User: The target is a putative pterin-4-alpha-carbinolamine dehydratase from Gammaproteobacteria: MNMPTLQLTAEQLAQALDTLNKTKGGWSLQDDKLSKQYKFSDFQHAFGFMTICALYCEKVNHHPEWSNVYNRVNVQLTTHDAAGISDKDVALAQQMDDIFTMLAH

The starting binder is a nanobody, numbered sequentially along its chain: AVQLQASGGGFVQPGGSLRLSCAASGFTVSDYSMGWFRQAPGKEREFVSYIFSFSPITYYADSVKGRFTISRDNSKNTVYLQMNSLRAEDTATYYCAKKKIKYYSATNEDDFYWGQGTQVTVSS

The two are predicted to dock like this:
């Protein structure tokens, strides 16, 4: 079985953004990448969030372009092999939102 | 326990329609990508259709595009495959499949749980 990693169509991307933003919010397109900034109460929570996300990223072999400054984590998602945003990016976005929610209790 | 119960197969004439159902238990279908695959005797299992976890992102094999429609009813925890304009070459055992990892879309067959198949036979 072969299901290729393909760039989402504009319609698919719009639907994915609507769904992501309806449940968690904060996702947009910046530089043609699926983008969000997370803000935490301190560095420890920001770094802990990245650490937990990294475990999932390794499990699924898909990693964000991201950075951390103190209590903020900036995330950009793209799929290099698809030359754009694919369902792998949407999946990772949802999982990161789930992890963020879990940490908030 | 995870269970996938495929049904709706049968005998149909060319040009006819069938609707396959995949009732899931032990997990929420909207959390996982779901798919339909088929295997004719003596052939490799082939991709038919796939629906992404929490949004209506869908994929179709070229051989079924425009004729088959995958959908999901979250209230019934069920995935469907509407098959229209059926042809003899659509004859196969159809399998419902669930991705093992939440939200994941990888293409490797080892990444799926497979349900029992349902037979579709298209013949005059």
């Amino acid at each position: 079985m072969n299901m290729p990693t393909l760039q989402l169509t504009a319609e698919q991307l719009a639907q994915a953004l609507d769904t992501l933003n309806k449940t968690k919010g904060g996702w947009s397109l910046q530089d043609d990448k699926l983008s969000k900034q997370y803000k935490f109460s301190d560095f420890q929570h920001a770094f802990g969030f990245m650490t937990i996300c990294a475990l999932y990223c390794e499990k699924v072999n898909h990693h964000p372009e991201w950075s951390n400054v103190y209590n903020r984590v900036n995330v950009q998602l793209t799929t290099h092999d698809a030359a754009g945003i694919s369902d792998k990016d949407v999946a990772l976005a949802q999982q990161m939102d789930d992890i963020f929610t879990m940490l908030a209790h | 326990a995870v269970q996938l119960q495929a049904s709706g197969g049968g005998f149909v004439q060319p040009g006819g329609s069938l609707r396959l159902s995949c009732a899931a238990s032990g997990f929420t279908v909207s959390d996982y990508s779901m798919g339909w695959f088929r295997q004719a005797p003596g052939k490799e299992r082939e991709f038919v259709s796939y629906i992404f976890s929490f949004s209506p992102i869908t994929y179709y094999a070229d051989s079924v595009k425009g004729r088959f429609t995958i959908s999901r009813d979250n209230s019934k925890n069920t995935v469907y495959l509407q098959m229209n304009s059926l042809r003899a070459e659509d004859t196969a055992t159809y399998y419902c499949a669930k991705k093992k990892i939440k939200y994941y879309s990888a293409t490797n067959e080892d990444d799926f749980y497979w349900g029992q198949g349902t037979q579709v036979t298209v013949s005059s």

Expert: Nothing here comes from an assay; all structures and effects on binding are a model's predictions.

User: Is Tyr103→Phe with Phe112→Leu in the binder bad news for binding?

Expert: Yes, it is predicted to be bad news. Tyr103 lies against the target's Ala91, Gln94, Gln95 and Asp98 and hydrogen-bonds to Asp98, while the binder's Phe112 has no steady contact. The variant cannot be placed confidently. Losing the hydroxyl is a plausible cause, but the two substitutions are not separated.

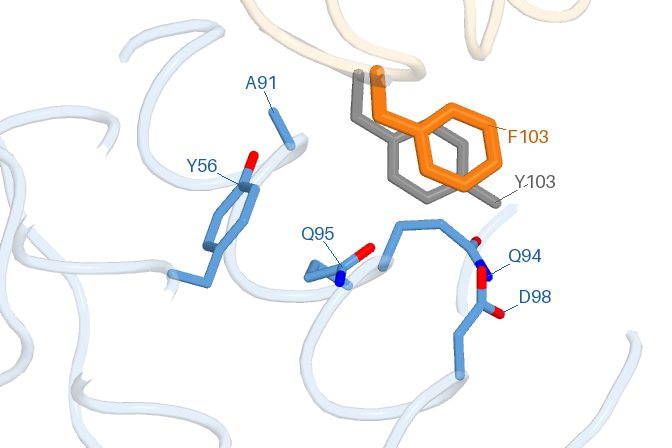
Tyr103→Phe near target Gln94, Gln95 and Asp98, with the old side chain gray, the new one orange and target residues blue. Here and below, any dashes link polar atoms that lie close in one sampled model; the text goes by what most predictions agree on, which may be fewer bonds.

User: Identify the impact of Tyr103→Val on binding strength.

Expert: Predicted strength decreases sharply, again without a reliable pose. Valine lacks both the hydroxyl and the ring, so it probably cannot cover the target's helix or reach Asp98. The starting design remains the running best.

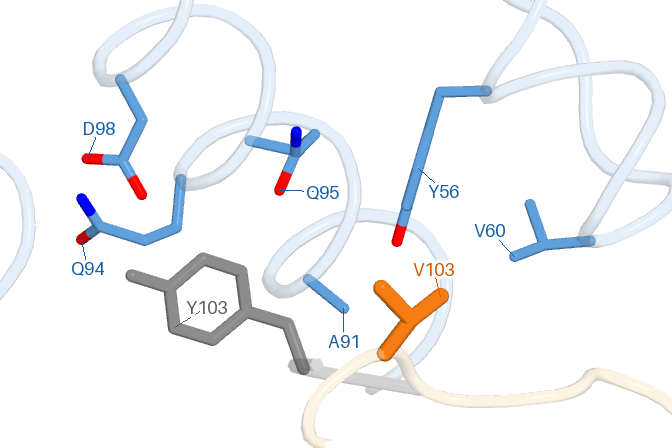
Tyr103→Val beside target Ala91, Gln94, Gln95 and Asp98.

User: In which direction do Ser55→Ala, Tyr104→Trp and Ser105→Gly together push binding?

Expert: Upward in the prediction, making this the running best. Tyr104 rests only on the target's Val60, whereas the larger tryptophan also reaches His62, Lys88 and Ala91. Residue 55 shifts from target Thr19 to Ala16. Gly105 gives up a hydrogen bond to target Asp87, but binder Tyr50 gains one. Tryptophan's wider coverage may help, though no substitution can be credited alone.

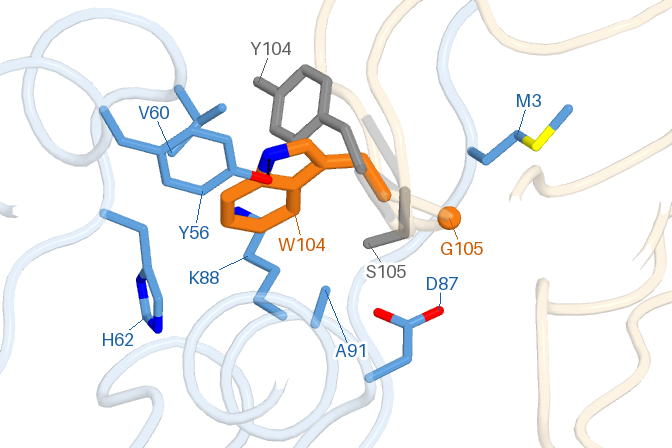
Tyr104→Trp and Ser105→Gly among target Val60, His62, Asp87, Lys88 and Ala91.

User: Might a Gly105→Arg variant of that design bind more poorly?

Expert: Yes, much poorer binding is expected. Gly105 only grazes the target's Met3 and Asp87, and the variant has no dependable pose. Arginine could in principle pair with aspartate, but there may be too little room here.

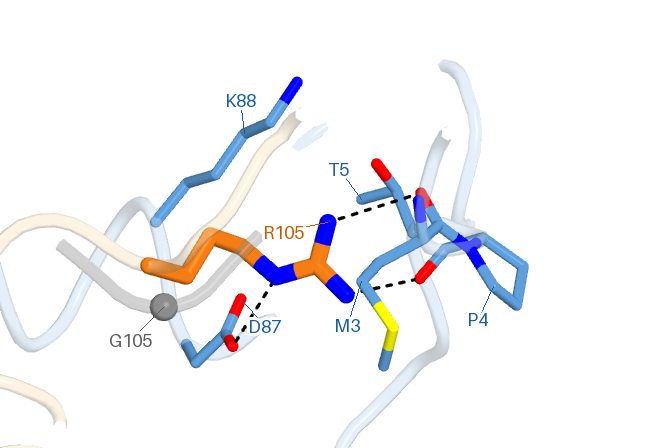
Gly105→Arg near target Met3, Asp87 and Lys88.

User: Is Gly105→Tyr with Thr107→Ile bad news?

Expert: Yes, very bad news in the model. In the running best, Thr107 shares a backbone-to-backbone hydrogen bond with target Met3, but the variant's position is uncertain. Crowding at 105 would fit the arginine result, although Ile107 may contribute.

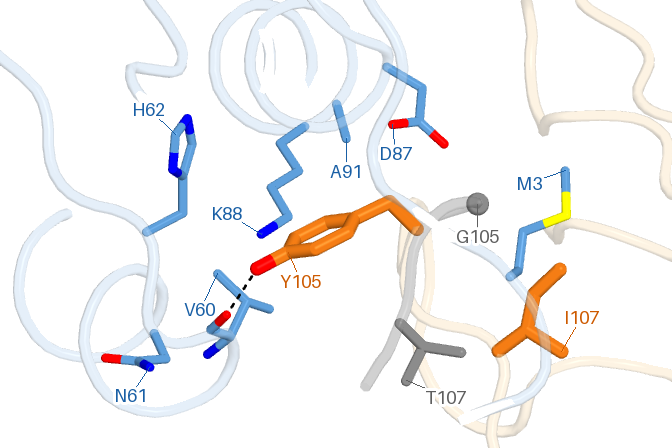
Gly105→Tyr and Thr107→Ile near target Met3, His62, Asp87 and Lys88.

User: Identify the impact of Phe54→Ile.

Expert: Computed binding strength increases, and this becomes the running best. Phenylalanine sits against the target's Thr19, Leu20, Val90 and Gln94. Isoleucine lets go of Leu20, keeps the others and adds a hydrogen bond from its backbone to Thr19. A smaller hydrophobic side chain may let the loop settle more comfortably against these helices.

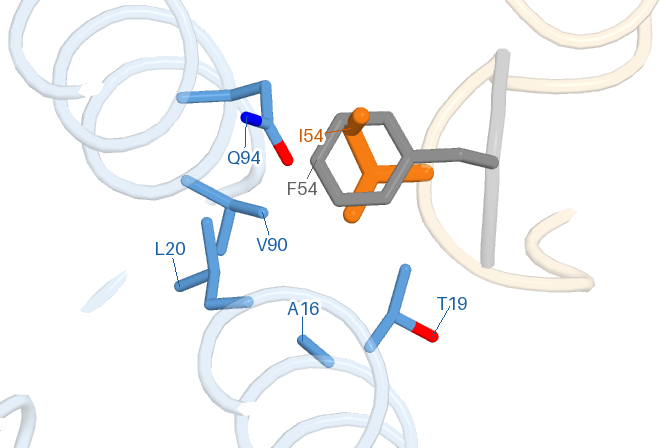
Phe54→Ile among target Thr19, Leu20, Val90 and Gln94.

User: In which direction does Tyr59→Trp with Asn108→Ser push binding?

Expert: Downward, by prediction. Tyr59 touches target Met3 and hydrogen-bonds to Asp87; tryptophan leans on Leu8 and Asp87 without that bond. Residue 108 stays peripheral, and binder Lys102 loses its salt bridge to target Asp98. Either lost polar link could matter.

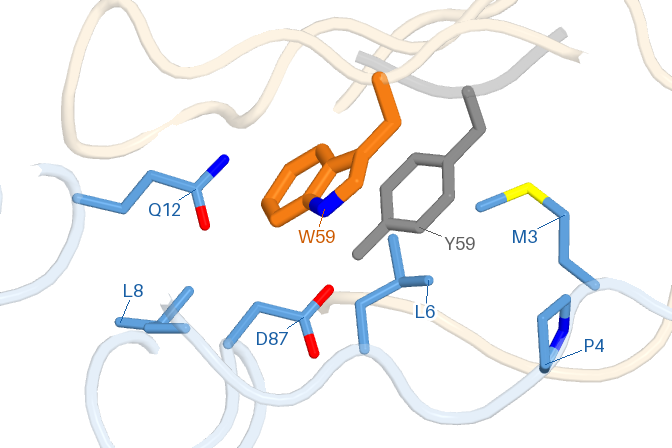
Tyr59→Trp near target Met3, Leu8 and Asp87.

User: Might a variant with Tyr59→Trp, Ala106→Gly and Asn108→Ser bind more poorly?

Expert: Yes, poorer binding than the running best is expected. Trp59 moves onto the target's Leu6 and Leu8, giving up the bond to Asp87. Gly106 gains a backbone bond to that aspartate, but Ser108 has no lasting contact and binder Ile54 loses its bond to target Thr19. The gains apparently do not cover the losses.

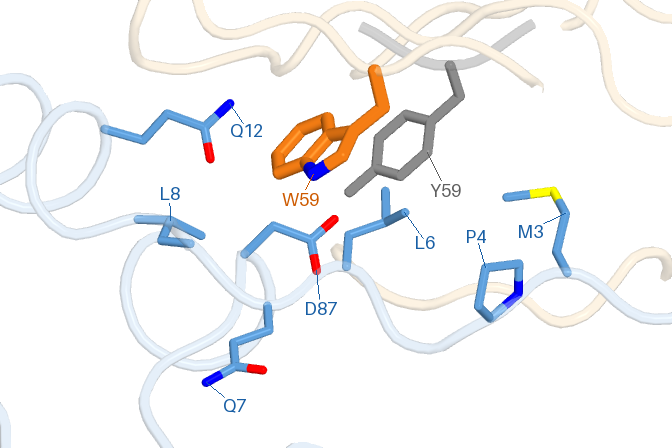
Tyr59→Trp beside target Leu6, Leu8 and Asp87.

User: Is Tyr59→Lys with Trp104→Val bad news?

Expert: Yes, predicted binding is far weaker. Lys59 only skims the target's Pro4 and Leu6 and, despite its charge, does not pair with Asp87. Val104 keeps target Val60 but loses His62, Lys88 and Ala91. Two aromatic side chains go at once, so their shares of the loss are unclear.

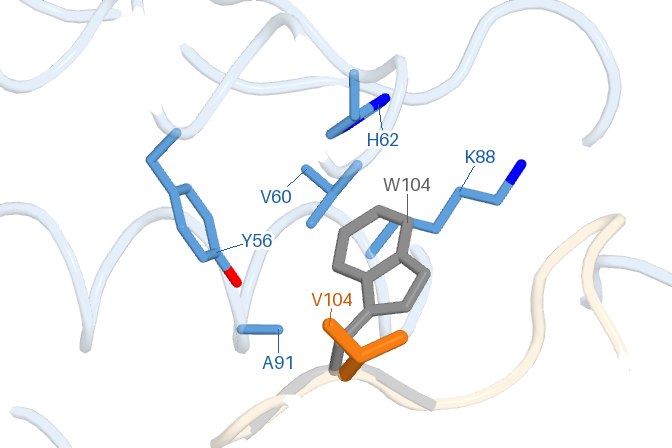
Trp104→Val among target Val60, His62, Lys88 and Ala91.

User: Identify the impact of Ile101→Asp.

Expert: Modelled binding strength decreases greatly. Isoleucine nestles against the target's Tyr56, Lys59 and Val60, while aspartate merely brushes Lys59. Although lysine ends in a positive charge, its stem is nonpolar, and this patch seems to reward hydrophobic packing over an opposite charge.

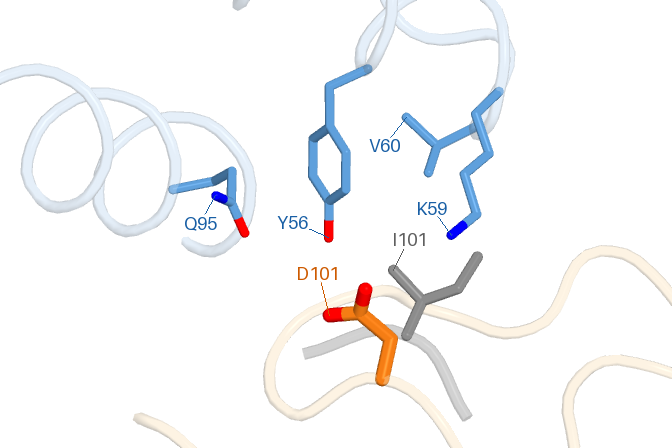
Ile101→Asp beside target Tyr56, Lys59 and Val60.

User: In which direction does Ile57→Val push binding?

Expert: Nowhere much; predicted binding stays put, and the running best keeps Ile57. Valine, one carbon smaller, retains target Gln12 and loses Leu8, which suggests that this Leu8 contact adds little.

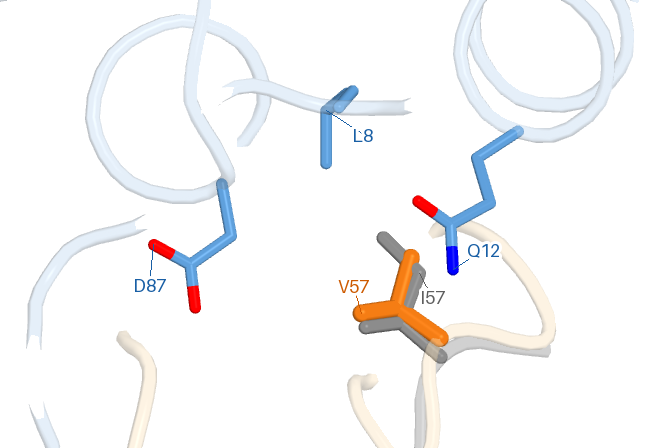
Ile57→Val near target Leu8 and Gln12.

User: Might Gly105→Ser with Asn108→Ser bind more poorly?

Expert: No, it is expected to bind better, and it becomes the running best. Where glycine hardly meets target Asp87, Ser105 hydrogen-bonds to it and presses against both it and Lys88. The backbone of binder Ala106 also bonds to that aspartate. Residue 108 trades faint contacts with target Met1 and Asn2 for one with Lys88, and binder Lys102 loses its salt bridge. The added hydrogen bonds plausibly explain the gain, but neither substitution is isolated.

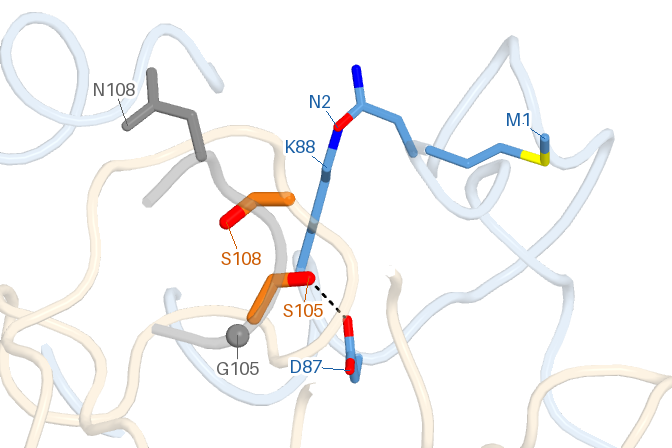
Gly105→Ser and Asn108→Ser with target Met1, Asn2, Asp87 and Lys88.

User: Is Tyr59→Trp alone bad news for this design?

Expert: Yes, the model predicts a large loss. Tyr59 here contacts the target's Met3 and Leu6 and hydrogen-bonds to Asp87, whereas tryptophan contacts Leu6 and Leu8. With nothing else changed, this suggests that a bigger ring cannot replace tyrosine's fit and hydroxyl.

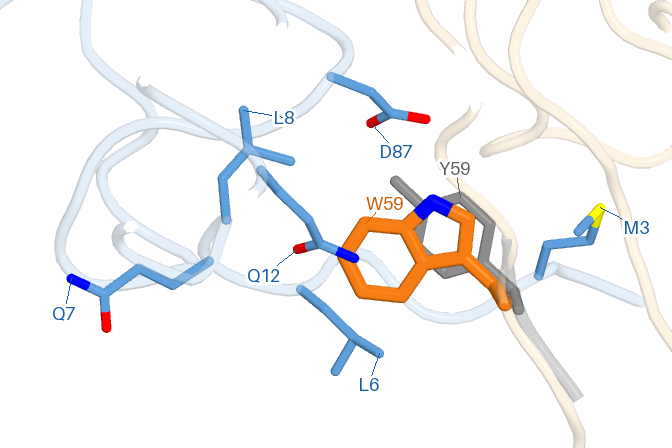
Tyr59→Trp among target Met3, Leu6, Leu8 and Asp87.

User: Identify the impact of Ile101→Asp on the current running best.

Expert: Predicted strength again decreases steeply. Aspartate holds none of isoleucine's contacts with target Tyr56, Lys59 and Val60, and neighbouring binder Lys102 loses its backbone bond to Tyr56. The cost of stripping water from a carboxylate may keep it off this surface.

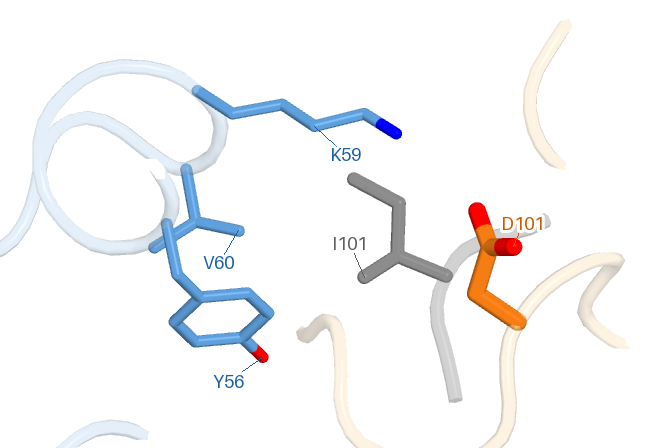
Ile101→Asp near target Tyr56, Lys59 and Val60.

User: In which direction does Tyr59→Trp with Ala106→Gly push binding?

Expert: Far downward, as computed. Trp59 lies against the target's Leu6, Leu8 and Asp87 and bonds to the backbone of Gln7. However, both substituted positions lose their hydrogen bonds to Asp87, leaving Gly106 without a stable contact. The new bond appears to be poor compensation.

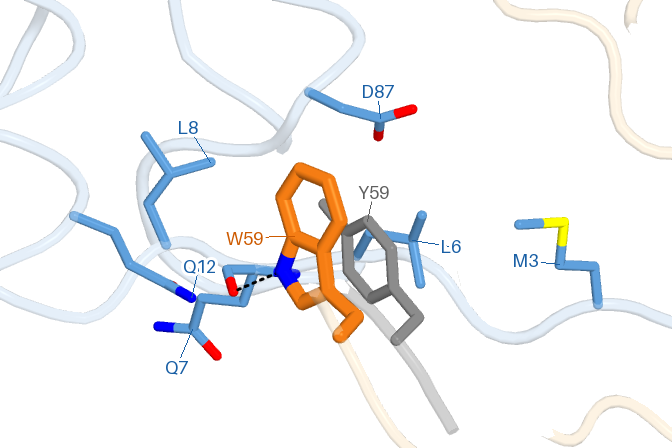
Tyr59→Trp beside target Leu6, Gln7, Leu8 and Asp87.

User: Might Lys102→Ile with Ser105→Tyr bind more poorly?

Expert: Yes, far poorer binding is expected. Lys102 bonds through its backbone to target Tyr56, and Ser105 fits against target Asp87 and Lys88. No trustworthy pose emerges to show what replaces these contacts. Bulk at 105 is again a suspect, though Ile102 cannot be cleared.

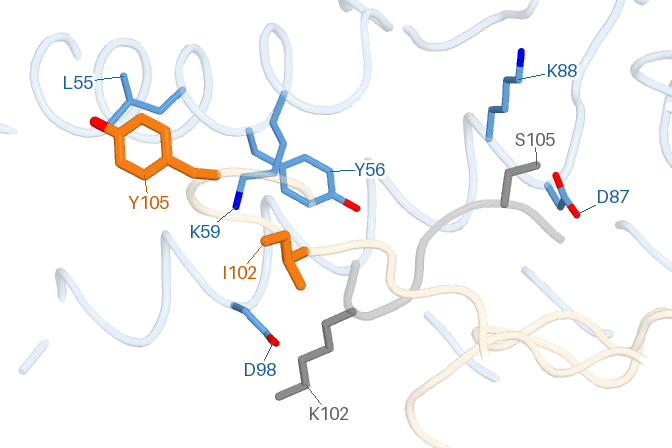
Ser105→Tyr and Lys102→Ile, laid onto the earlier design's pose, near target Tyr56, Asp87, Lys88 and Asp98.

User: Is combining Tyr59→Trp and Ile101→Asp bad news?

Expert: Yes, predicted binding is weaker. Trp59 exchanges the hydrogen bond to target Asp87 for one to the Gln7 backbone, and Asp101 keeps only a glancing contact with target Lys59. The drop is smaller than for either substitution alone, which the contacts do not explain.

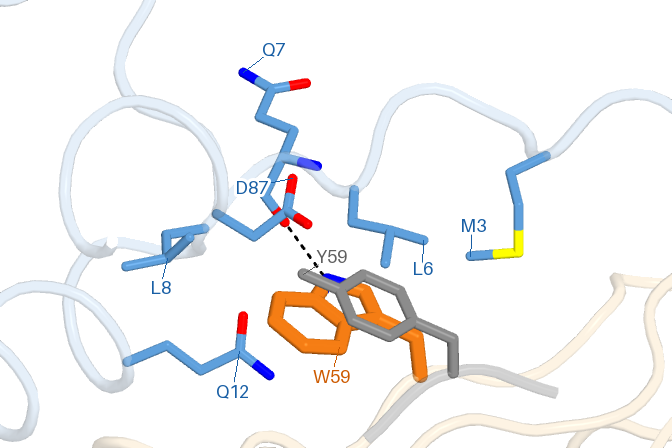
Tyr59→Trp near target Leu6, Gln7, Leu8 and Asp87.

User: Identify the impact of Pro56→Asp, Tyr59→Trp and Ser105→Gly together.

Expert: Computed binding strength decreases heavily. Asp56 loses proline's contact with target Gln15, Trp59 settles on target Leu6 and Leu8, and neither Trp59 nor Gly105 hydrogen-bonds to target Asp87. Tryptophan alone causes a large predicted loss, so the cost of the other two is unknown.

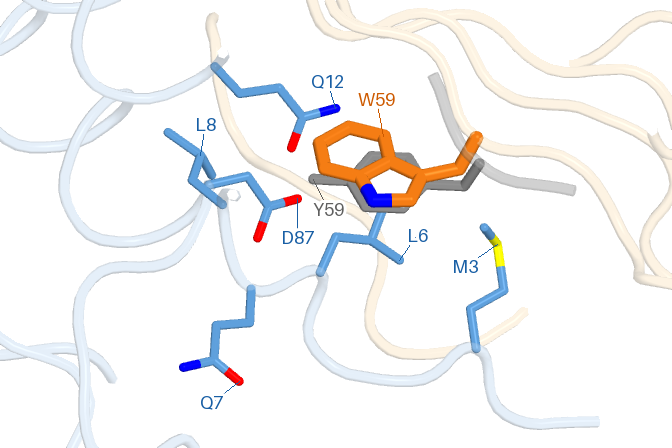
Tyr59→Trp with target Met3, Leu6, Leu8 and Asp87.

User: Which design is best overall?

Expert: The best carries Phe54→Ile, Ser55→Ala, Tyr104→Trp and Asn108→Ser, with serine restored at 105. It is predicted to bind far better than the start, with moderate confidence in the modelled interface.

Its sequence is: AVQLQASGGGFVQPGGSLRLSCAASGFTVSDYSMGWFRQAPGKEREFVSYIFSIAPITYYADSVKGRFTISRDNSKNTVYLQMNSLRAEDTATYYCAKKKIKYWSATSEDDFYWGQGTQVTVSS

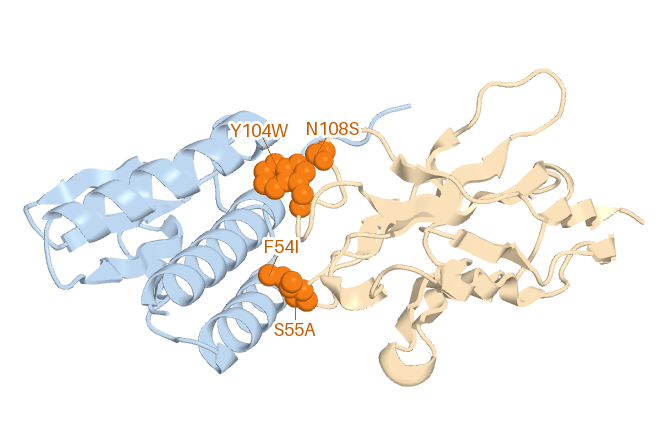
The whole final complex, with the target pale blue, the binder pale orange and side chains that differ from the start as orange spheres.

User: What does this target want from a binder?

Expert: The predictions favor hydrogen bonds to the target's Asp87, flanked by packing on its helices. In the binder, Tyr59, Ser105 and the backbone of Ala106 supply those bonds. Position 59 does best as tyrosine, and 105 as a small residue.

Elsewhere in CDR3, they favor hydrophobic Ile101 on the target's Tyr56, Lys59 and Val60, Tyr103 with its hydroxyl toward target Asp98, and probably a broad aromatic at 104 reaching target His62, Lys88 and Ala91. In CDR2, isoleucine beats phenylalanine at 54, while 57 accepts isoleucine or valine.

They argue against aspartate at 101, valine at 103 and tryptophan at 59, even though that tryptophan finds new contacts. Bulky side chains at 105 are also disfavored, including an arginine whose charge would seem to suit the nearby aspartate.